# Nanobody variants against a carrier domain-containing protein

The target is a carrier domain-containing protein from Streptomycetaceae.

Target sequence: MSAITIDATAEAKVRDILANSLDLDGEELTRTGLFVDEYGADSLCAIEMLSALEVAFGVTIEQDELENMVHFEAVLEVLSRAESR

Starting nanobody, numbered sequentially along the chain: QVQLQESGGGLVQPGGSLRLSCAASGFTFELYFMSWVRQAPEKGLEWVSTISSGGSRTYYKDSVKGRFTVSRDNAKNTLYLQMNSLKPEDAAQYYCARGSVWEPVFDAEGLGLRGQGTQVTVSS

All structures and outcomes here are computed predictions, untested by experiment.

## Step 1

Q: The binder's Ser53 and Gly55 hydrogen-bond to target Asp37, and its Val101 rests against target Glu67. What follows from arginine in place of Ser53, lysine in place of Gly55 and tyrosine in place of Val101?

A: Predicted binding is greatly reduced, so the starting sequence remains the working design. No reliable pose emerges, but three larger side chains may crowd the interface.

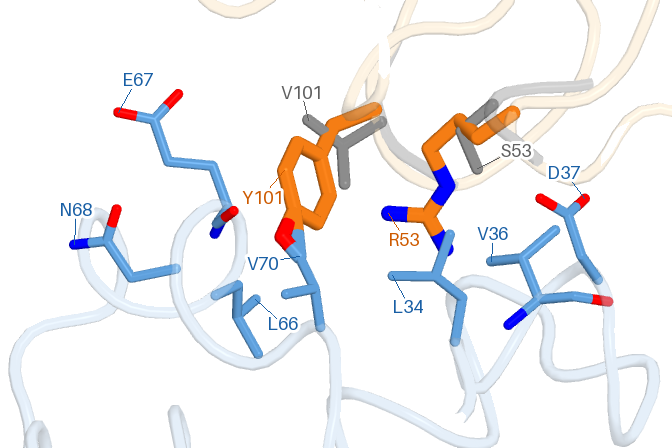
Tyrosine replacing Val101 and arginine replacing Ser53 near target Asp37 and Glu67, with old side chains gray, new ones orange and target residues blue. Throughout, dashed lines are the polar contacts of just the one model drawn; some don't hold up in repeat predictions, and the text doesn't count them.

## Step 2

Q: Binder Ser56 hydrogen-bonds to target Asp37 through both backbone and side chain; binder Gly112 has no stable contact. What about aspartate in place of Ser56 and serine in place of Gly112?

A: The variant ranks worse. Its placement is uncertain, though the new aspartate could repel Asp37.

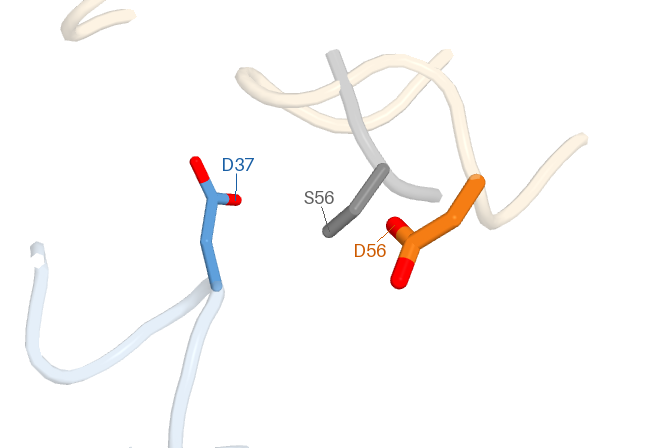
Aspartate replacing Ser56, beside target Asp37.

## Step 3

Q: The binder's Phe33 touches target Val36, its Arg57 hydrogen-bonds to that residue's backbone, and its Glu103 bonds to target Ser43. How do tryptophan in place of Phe33, isoleucine in place of Arg57 and aspartate in place of Glu103 fare?

A: They give a much poorer predicted binder, with unresolved contacts. One possibility is that the shorter aspartate cannot reach Ser43.

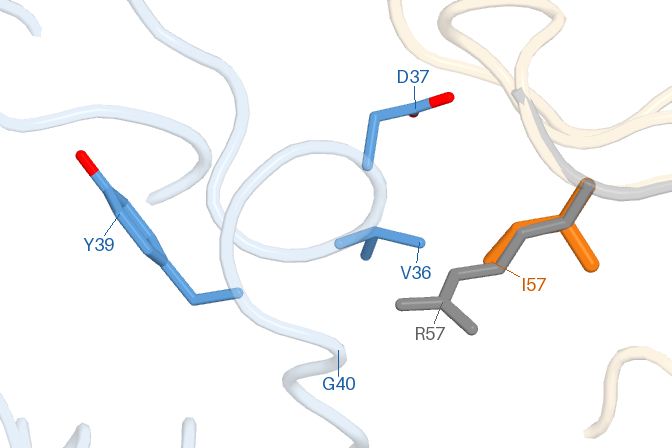
Isoleucine replacing Arg57 near target Val36 and Asp37, overlaid on the working design's pose.

## Step 4

Q: Binder Gly55 and Ser56 both offer backbone hydrogen bonds to target Asp37. What happens with asparagine in place of Gly55 and methionine in place of Ser56?

A: Predicted binding is reduced. The pose is unclear, but losing glycine's flexibility and serine's hydroxyl may loosen the loop around Asp37.

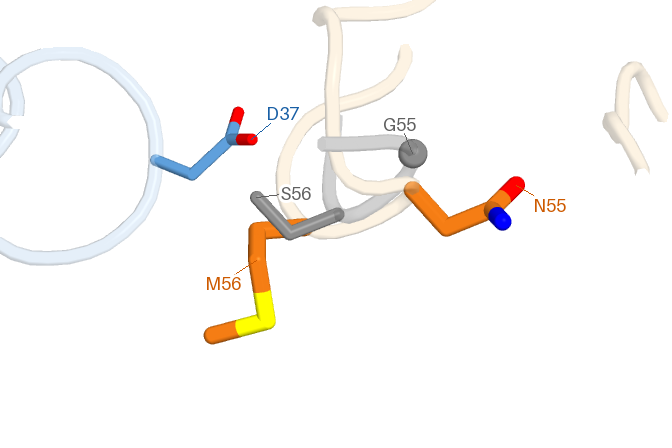
Methionine replacing Ser56 and asparagine replacing Gly55, around target Asp37.

## Step 5

Q: Binder Trp102 nestles among target residues including Phe35, Val36, Ala46, Met69 and Val70, and hydrogen-bonds to the Leu66 backbone. What of leucine in place of Trp102, with histidine in place of Val101 beside target Glu67?

A: This ranks far worse, without a dependable pose. Leucine probably underfills the largely hydrophobic pocket, and its side chain cannot donate a hydrogen bond. Histidine may also contribute.

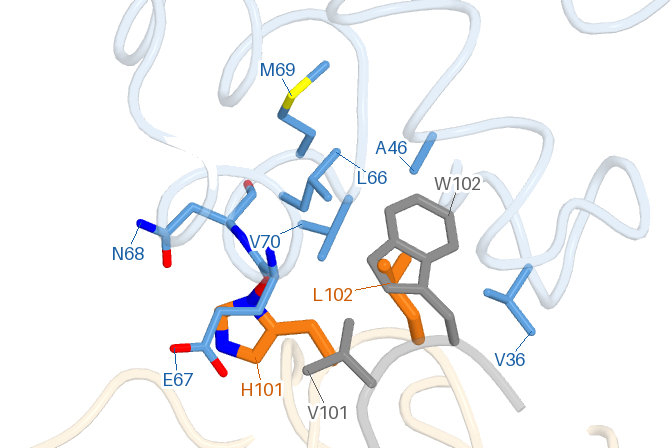
Leucine replacing Trp102 and histidine replacing Val101, near target Leu66, Glu67 and Met69.

## Step 6

Q: The binder takes proline in place of Ser53 and aspartate in place of Ser56, both partners of target Asp37, plus proline in place of Val101, against target Glu67. How does it rank?

A: It ranks worse. With no trustworthy pose, contacts cannot show which change is responsible.

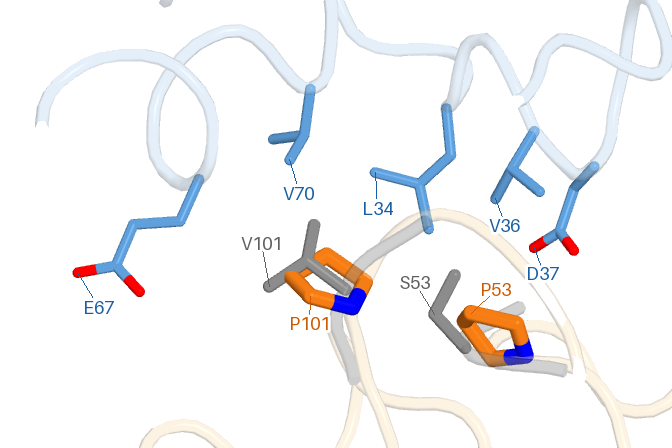
Prolines replacing Val101 and Ser53, near target Val36, Asp37 and Glu67.

## Step 7

Q: Binder Ser56 holds target Asp37, binder Ser100 has no steady partner, and binder Val101 meets target Glu67. What do arginine in place of Ser56, glycine in place of Ser100 and alanine in place of Val101 do?

A: The variant is predicted to bind more weakly. Its geometry is uncertain; the lost hydroxyl at 56 or diminished packing at 101 could matter.

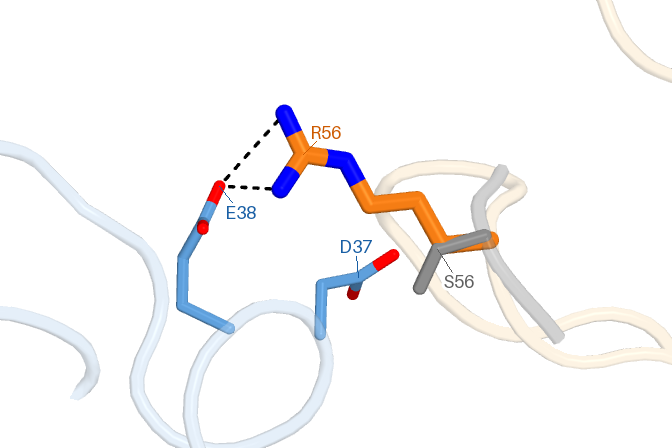
Arginine replacing Ser56, near target Asp37 and Glu38.

## Step 8

Q: Suppose the binder carries asparagine in place of Arg57, which bonds to target Val36, and asparagine in place of Val101, which touches target Glu67. What results?

A: Predicted binding is sharply reduced, and no clear pose forms. Polar asparagine may substitute badly for valine's nonpolar surface, although neither change is isolated.

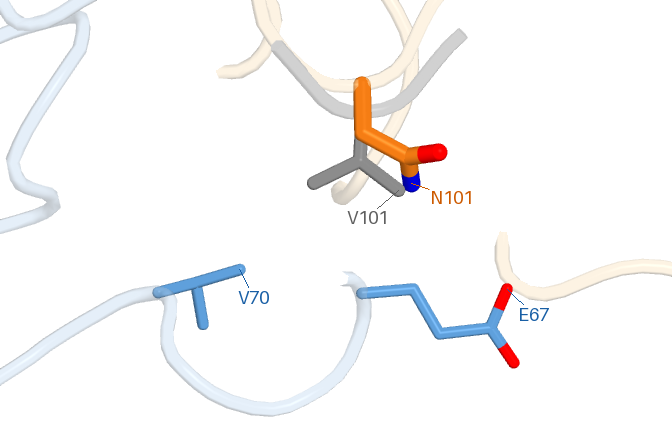
Asparagine replacing Val101, near target Glu67 and Val70.

## Step 9

Q: Binder Arg57, Val101 and Glu103 contact target Val36, Glu67 and Ser43, respectively. What about asparagine in place of Arg57, lysine in place of Val101 and tyrosine in place of Glu103?

A: This is a far poorer predicted binder, with no settled placement. Any attraction between lysine and Glu67 is apparently outweighed, perhaps by losing glutamate's hydrogen bonds to Ser43.

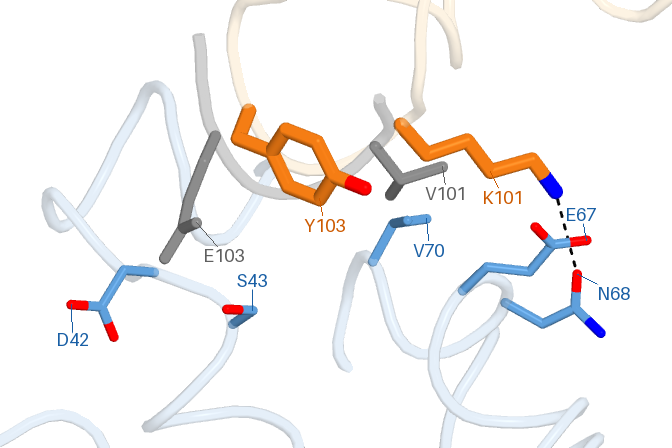
Lysine replacing Val101 and tyrosine replacing Glu103, near target Ser43 and Glu67.

## Step 10

Q: Binder Ser53 and Ser56 each hydrogen-bond to target Asp37. How do lysine in place of Ser53 and isoleucine in place of Ser56 compare?

A: They rank far worse. The contacts are uncertain, but a positive charge seemingly cannot compensate for added bulk and missing hydroxyls.

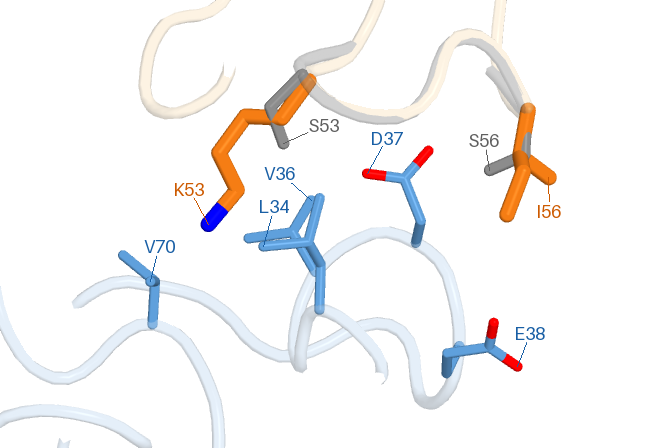
Lysine replacing Ser53 and isoleucine replacing Ser56 near target Val36 and Asp37, overlaid on the working design's pose.

## Step 11

Q: Binder Leu31 leans on target Val70, while binder Ser53 and Ser56 bond to target Asp37. What comes of valine in place of Leu31, proline in place of Ser53 and aspartate in place of Ser56?

A: Predicted binding is greatly improved, and all three changes enter the working design. Val31 meets target Leu34, Pro53 meets target Val36, and binder Val101 gains contact with target Val70. Asp56 has no steady partner, and binder Ser52 and Gly55 lose their bonds to Asp37. Binder Glu103 no longer sits close to the like-charged target Asp42.

Better hydrophobic packing plausibly outweighs the lost bonds. Step 6 shares Pro53 and Asp56, so the difference lies in having Val31, keeping Val101, or both.

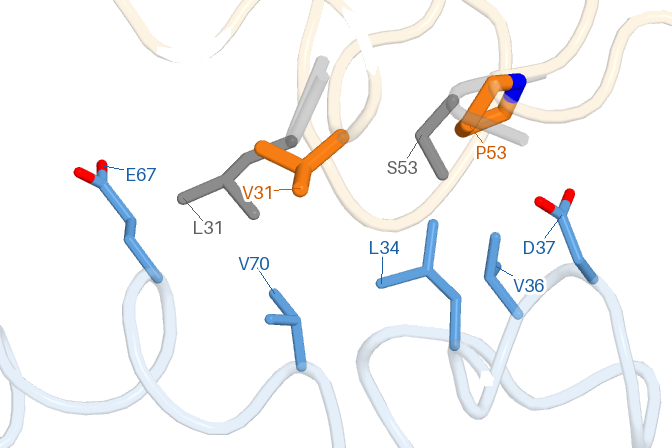
Proline replacing Ser53 and valine replacing Leu31, near target Leu34, Val36 and Val70.

## Step 12

Q: Binder Glu30 grazes target Leu34, and the backbone of binder Gly54 bonds to target Asp37. What follows from leucine in place of Glu30 and arginine in place of Gly54?

A: The variant is predicted to bind much more weakly. No pose is reliable, but the turn around Asp37 may need glycine's small size and backbone freedom.

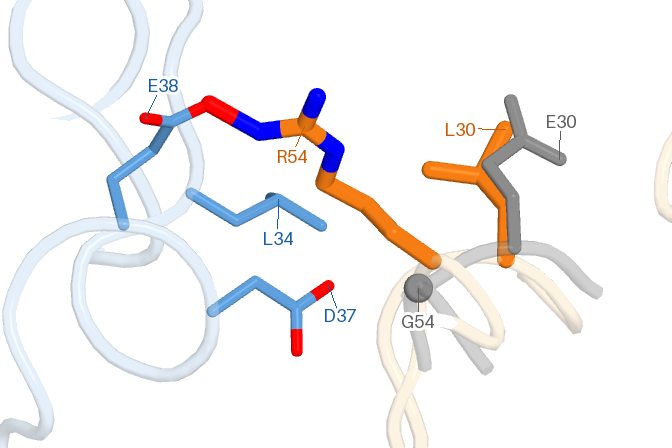
Arginine replacing Gly54 and leucine replacing Glu30, near target Leu34 and Asp37.

## Step 13

Q: Binder Asp56 lacks a stable contact, and binder Arg57 now only brushes target Val36. What happens with serine in place of Asp56 and leucine in place of Arg57?

A: This is a better predicted binder and becomes the working design. Ser56 grips target Asp37 through backbone and side chain, and binder Ser52 and Gly55 regain their bonds to it. Binder Val31 shifts from target Leu34 to Val70, a contact that binder Val101 loses.

Leu57 only skims Asp37, so the restored hydrogen bonds are the likelier cause, though the changes are not tested separately.

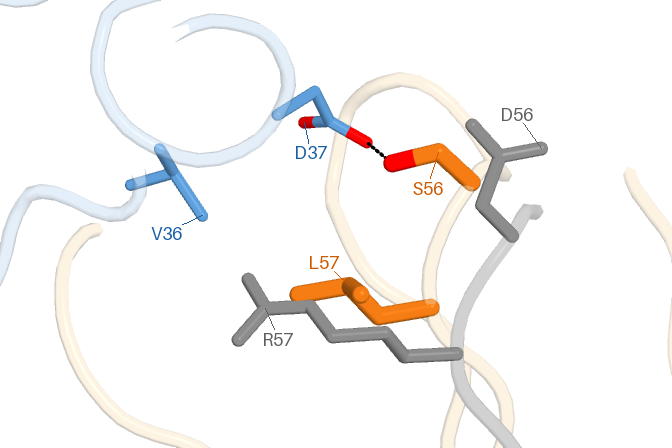
Serine replacing Asp56 and leucine replacing Arg57, near target Val36 and Asp37.

## Step 14

Q: With binder Ser56 bonded to target Asp37 and binder Val101 against target Glu67, what do arginine in place of Ser56 and proline in place of Val101 bring?

A: Predicted binding is reduced. Arg56 keeps the backbone bond and adds a salt bridge to target Glu38, while Pro101 still touches Glu67. The bridge may not repay the lost hydroxyl bond, or proline may strain its loop.

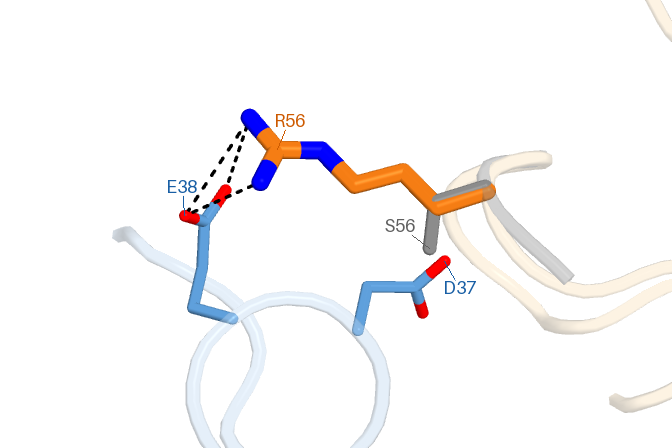
Arginine replacing Ser56, beside target Asp37 and Glu38.

## Step 15

Q: Binder Glu30 lightly touches target Leu34; binder Gly54 and Gly55 make backbone bonds to target Asp37. How do isoleucine in place of Glu30, methionine in place of Gly54 and tryptophan in place of Gly55 fare?

A: They rank far worse, leaving the pose undetermined. Bulky replacements for the glycines probably distort the turn that cradles Asp37.

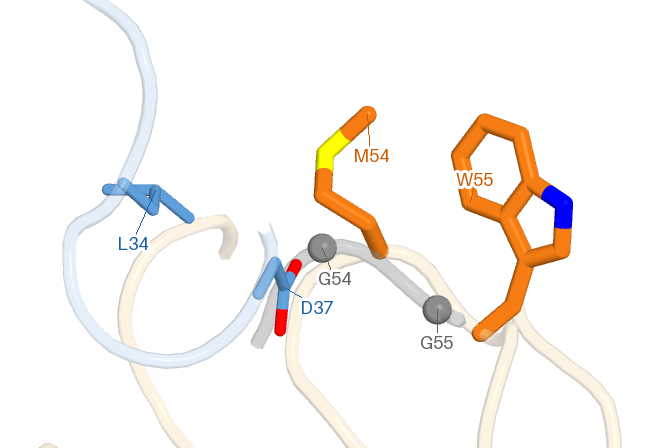
Methionine replacing Gly54 and tryptophan replacing Gly55, near target Leu34 and Asp37.

## Step 16

Q: Binder Val31, Ser56 and Val101 contact target Val70, Asp37 and Glu67, respectively. What of leucine in place of Val31, aspartate in place of Ser56 and proline in place of Val101?

A: Predicted binding is greatly reduced. Leu31 hardly contacts Val70, while Pro101 stays against Glu67. Asp56 keeps the backbone bond but sets a negative charge beside Asp37. Repulsion and poorer packing may explain the larger drop than in step 14, which also has Pro101.

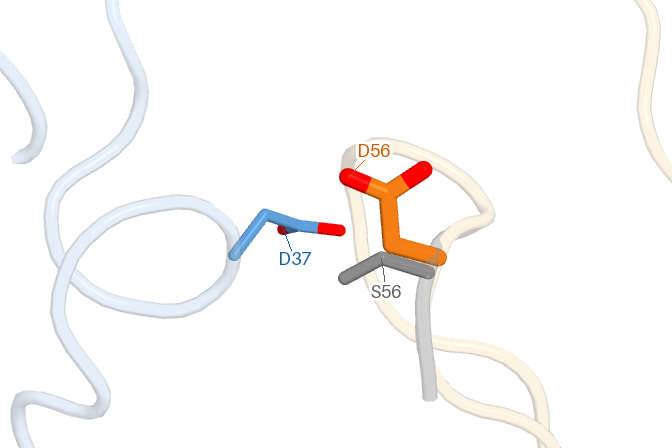
Aspartate replacing Ser56, next to target Asp37.

## Step 17

Q: Binder Val101 touches target Glu67, and binder Glu103, near target Asp42, hydrogen-bonds to the backbone and side chain of target Ser43. What results from alanine in place of Val101 and glycine in place of Glu103?

A: The result is a much poorer predicted binder, with unresolved contacts. Losing the Ser43 bonds and some packing likely costs more than relieving repulsion from Asp42 gains.

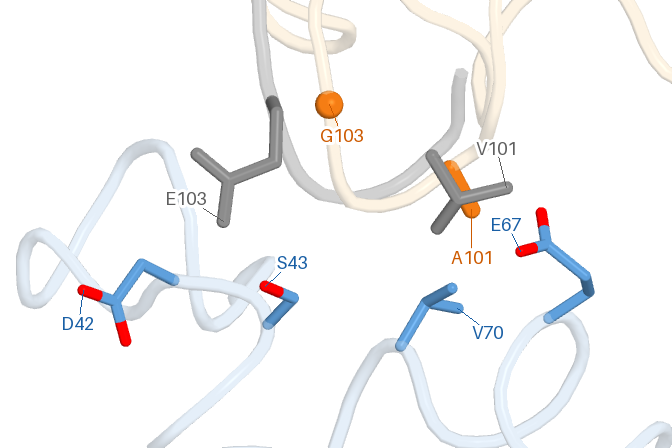
Alanine replacing Val101 and glycine replacing Glu103, near target Asp42, Ser43 and Glu67.

## What the predictions favor

The best design comes from step 13 and ranks far better than the start. It carries valine in place of Leu31, proline in place of Ser53 and leucine in place of Arg57.

Final sequence: QVQLQESGGGLVQPGGSLRLSCAASGFTFEVYFMSWVRQAPEKGLEWVSTISPGGSLTYYKDSVKGRFTVSRDNAKNTLYLQMNSLKPEDAAQYYCARGSVWEPVFDAEGLGLRGQGTQVTVSS

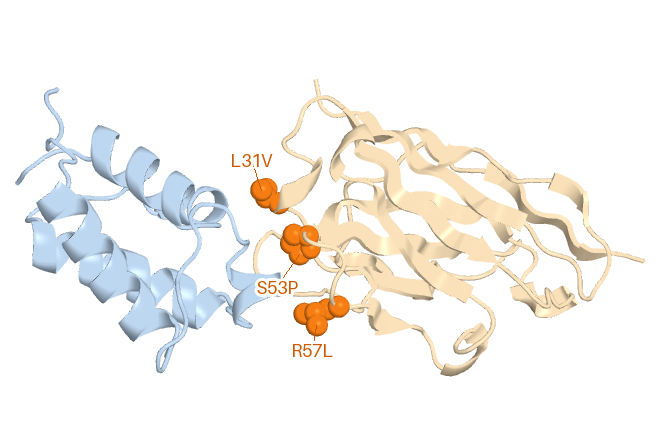
The final complex, with the target pale blue, the binder pale orange and side chains that differ from the start as orange spheres.

In the binder's CDR3 loop, the predictions favor a large aromatic Trp102 in the target's mostly hydrophobic pocket. Beside it, compact, nonpolar Val101 lies against target Glu67, and Glu103 accepts hydrogen bonds from target Ser43.

In CDR2, they favor small hydrogen-bond donors around target Asp37, supplied by binder Ser52, Ser56 and the backbones of Gly54 and Gly55. In CDR1, hydrophobic Val31 and Phe33 cover target Val70 and Val36. Binder Pro53 and Leu57 accompany the gains but make no firm contact in the final model.

The predictions argue against bulk at binder positions 54 to 56, a negative charge beside target Asp37, and replacing binder residues 101 to 103. Adding positive residues near the target's acidic ones brings no net predicted gain in these variants. Because every step combines changes, each single-position preference remains an inference.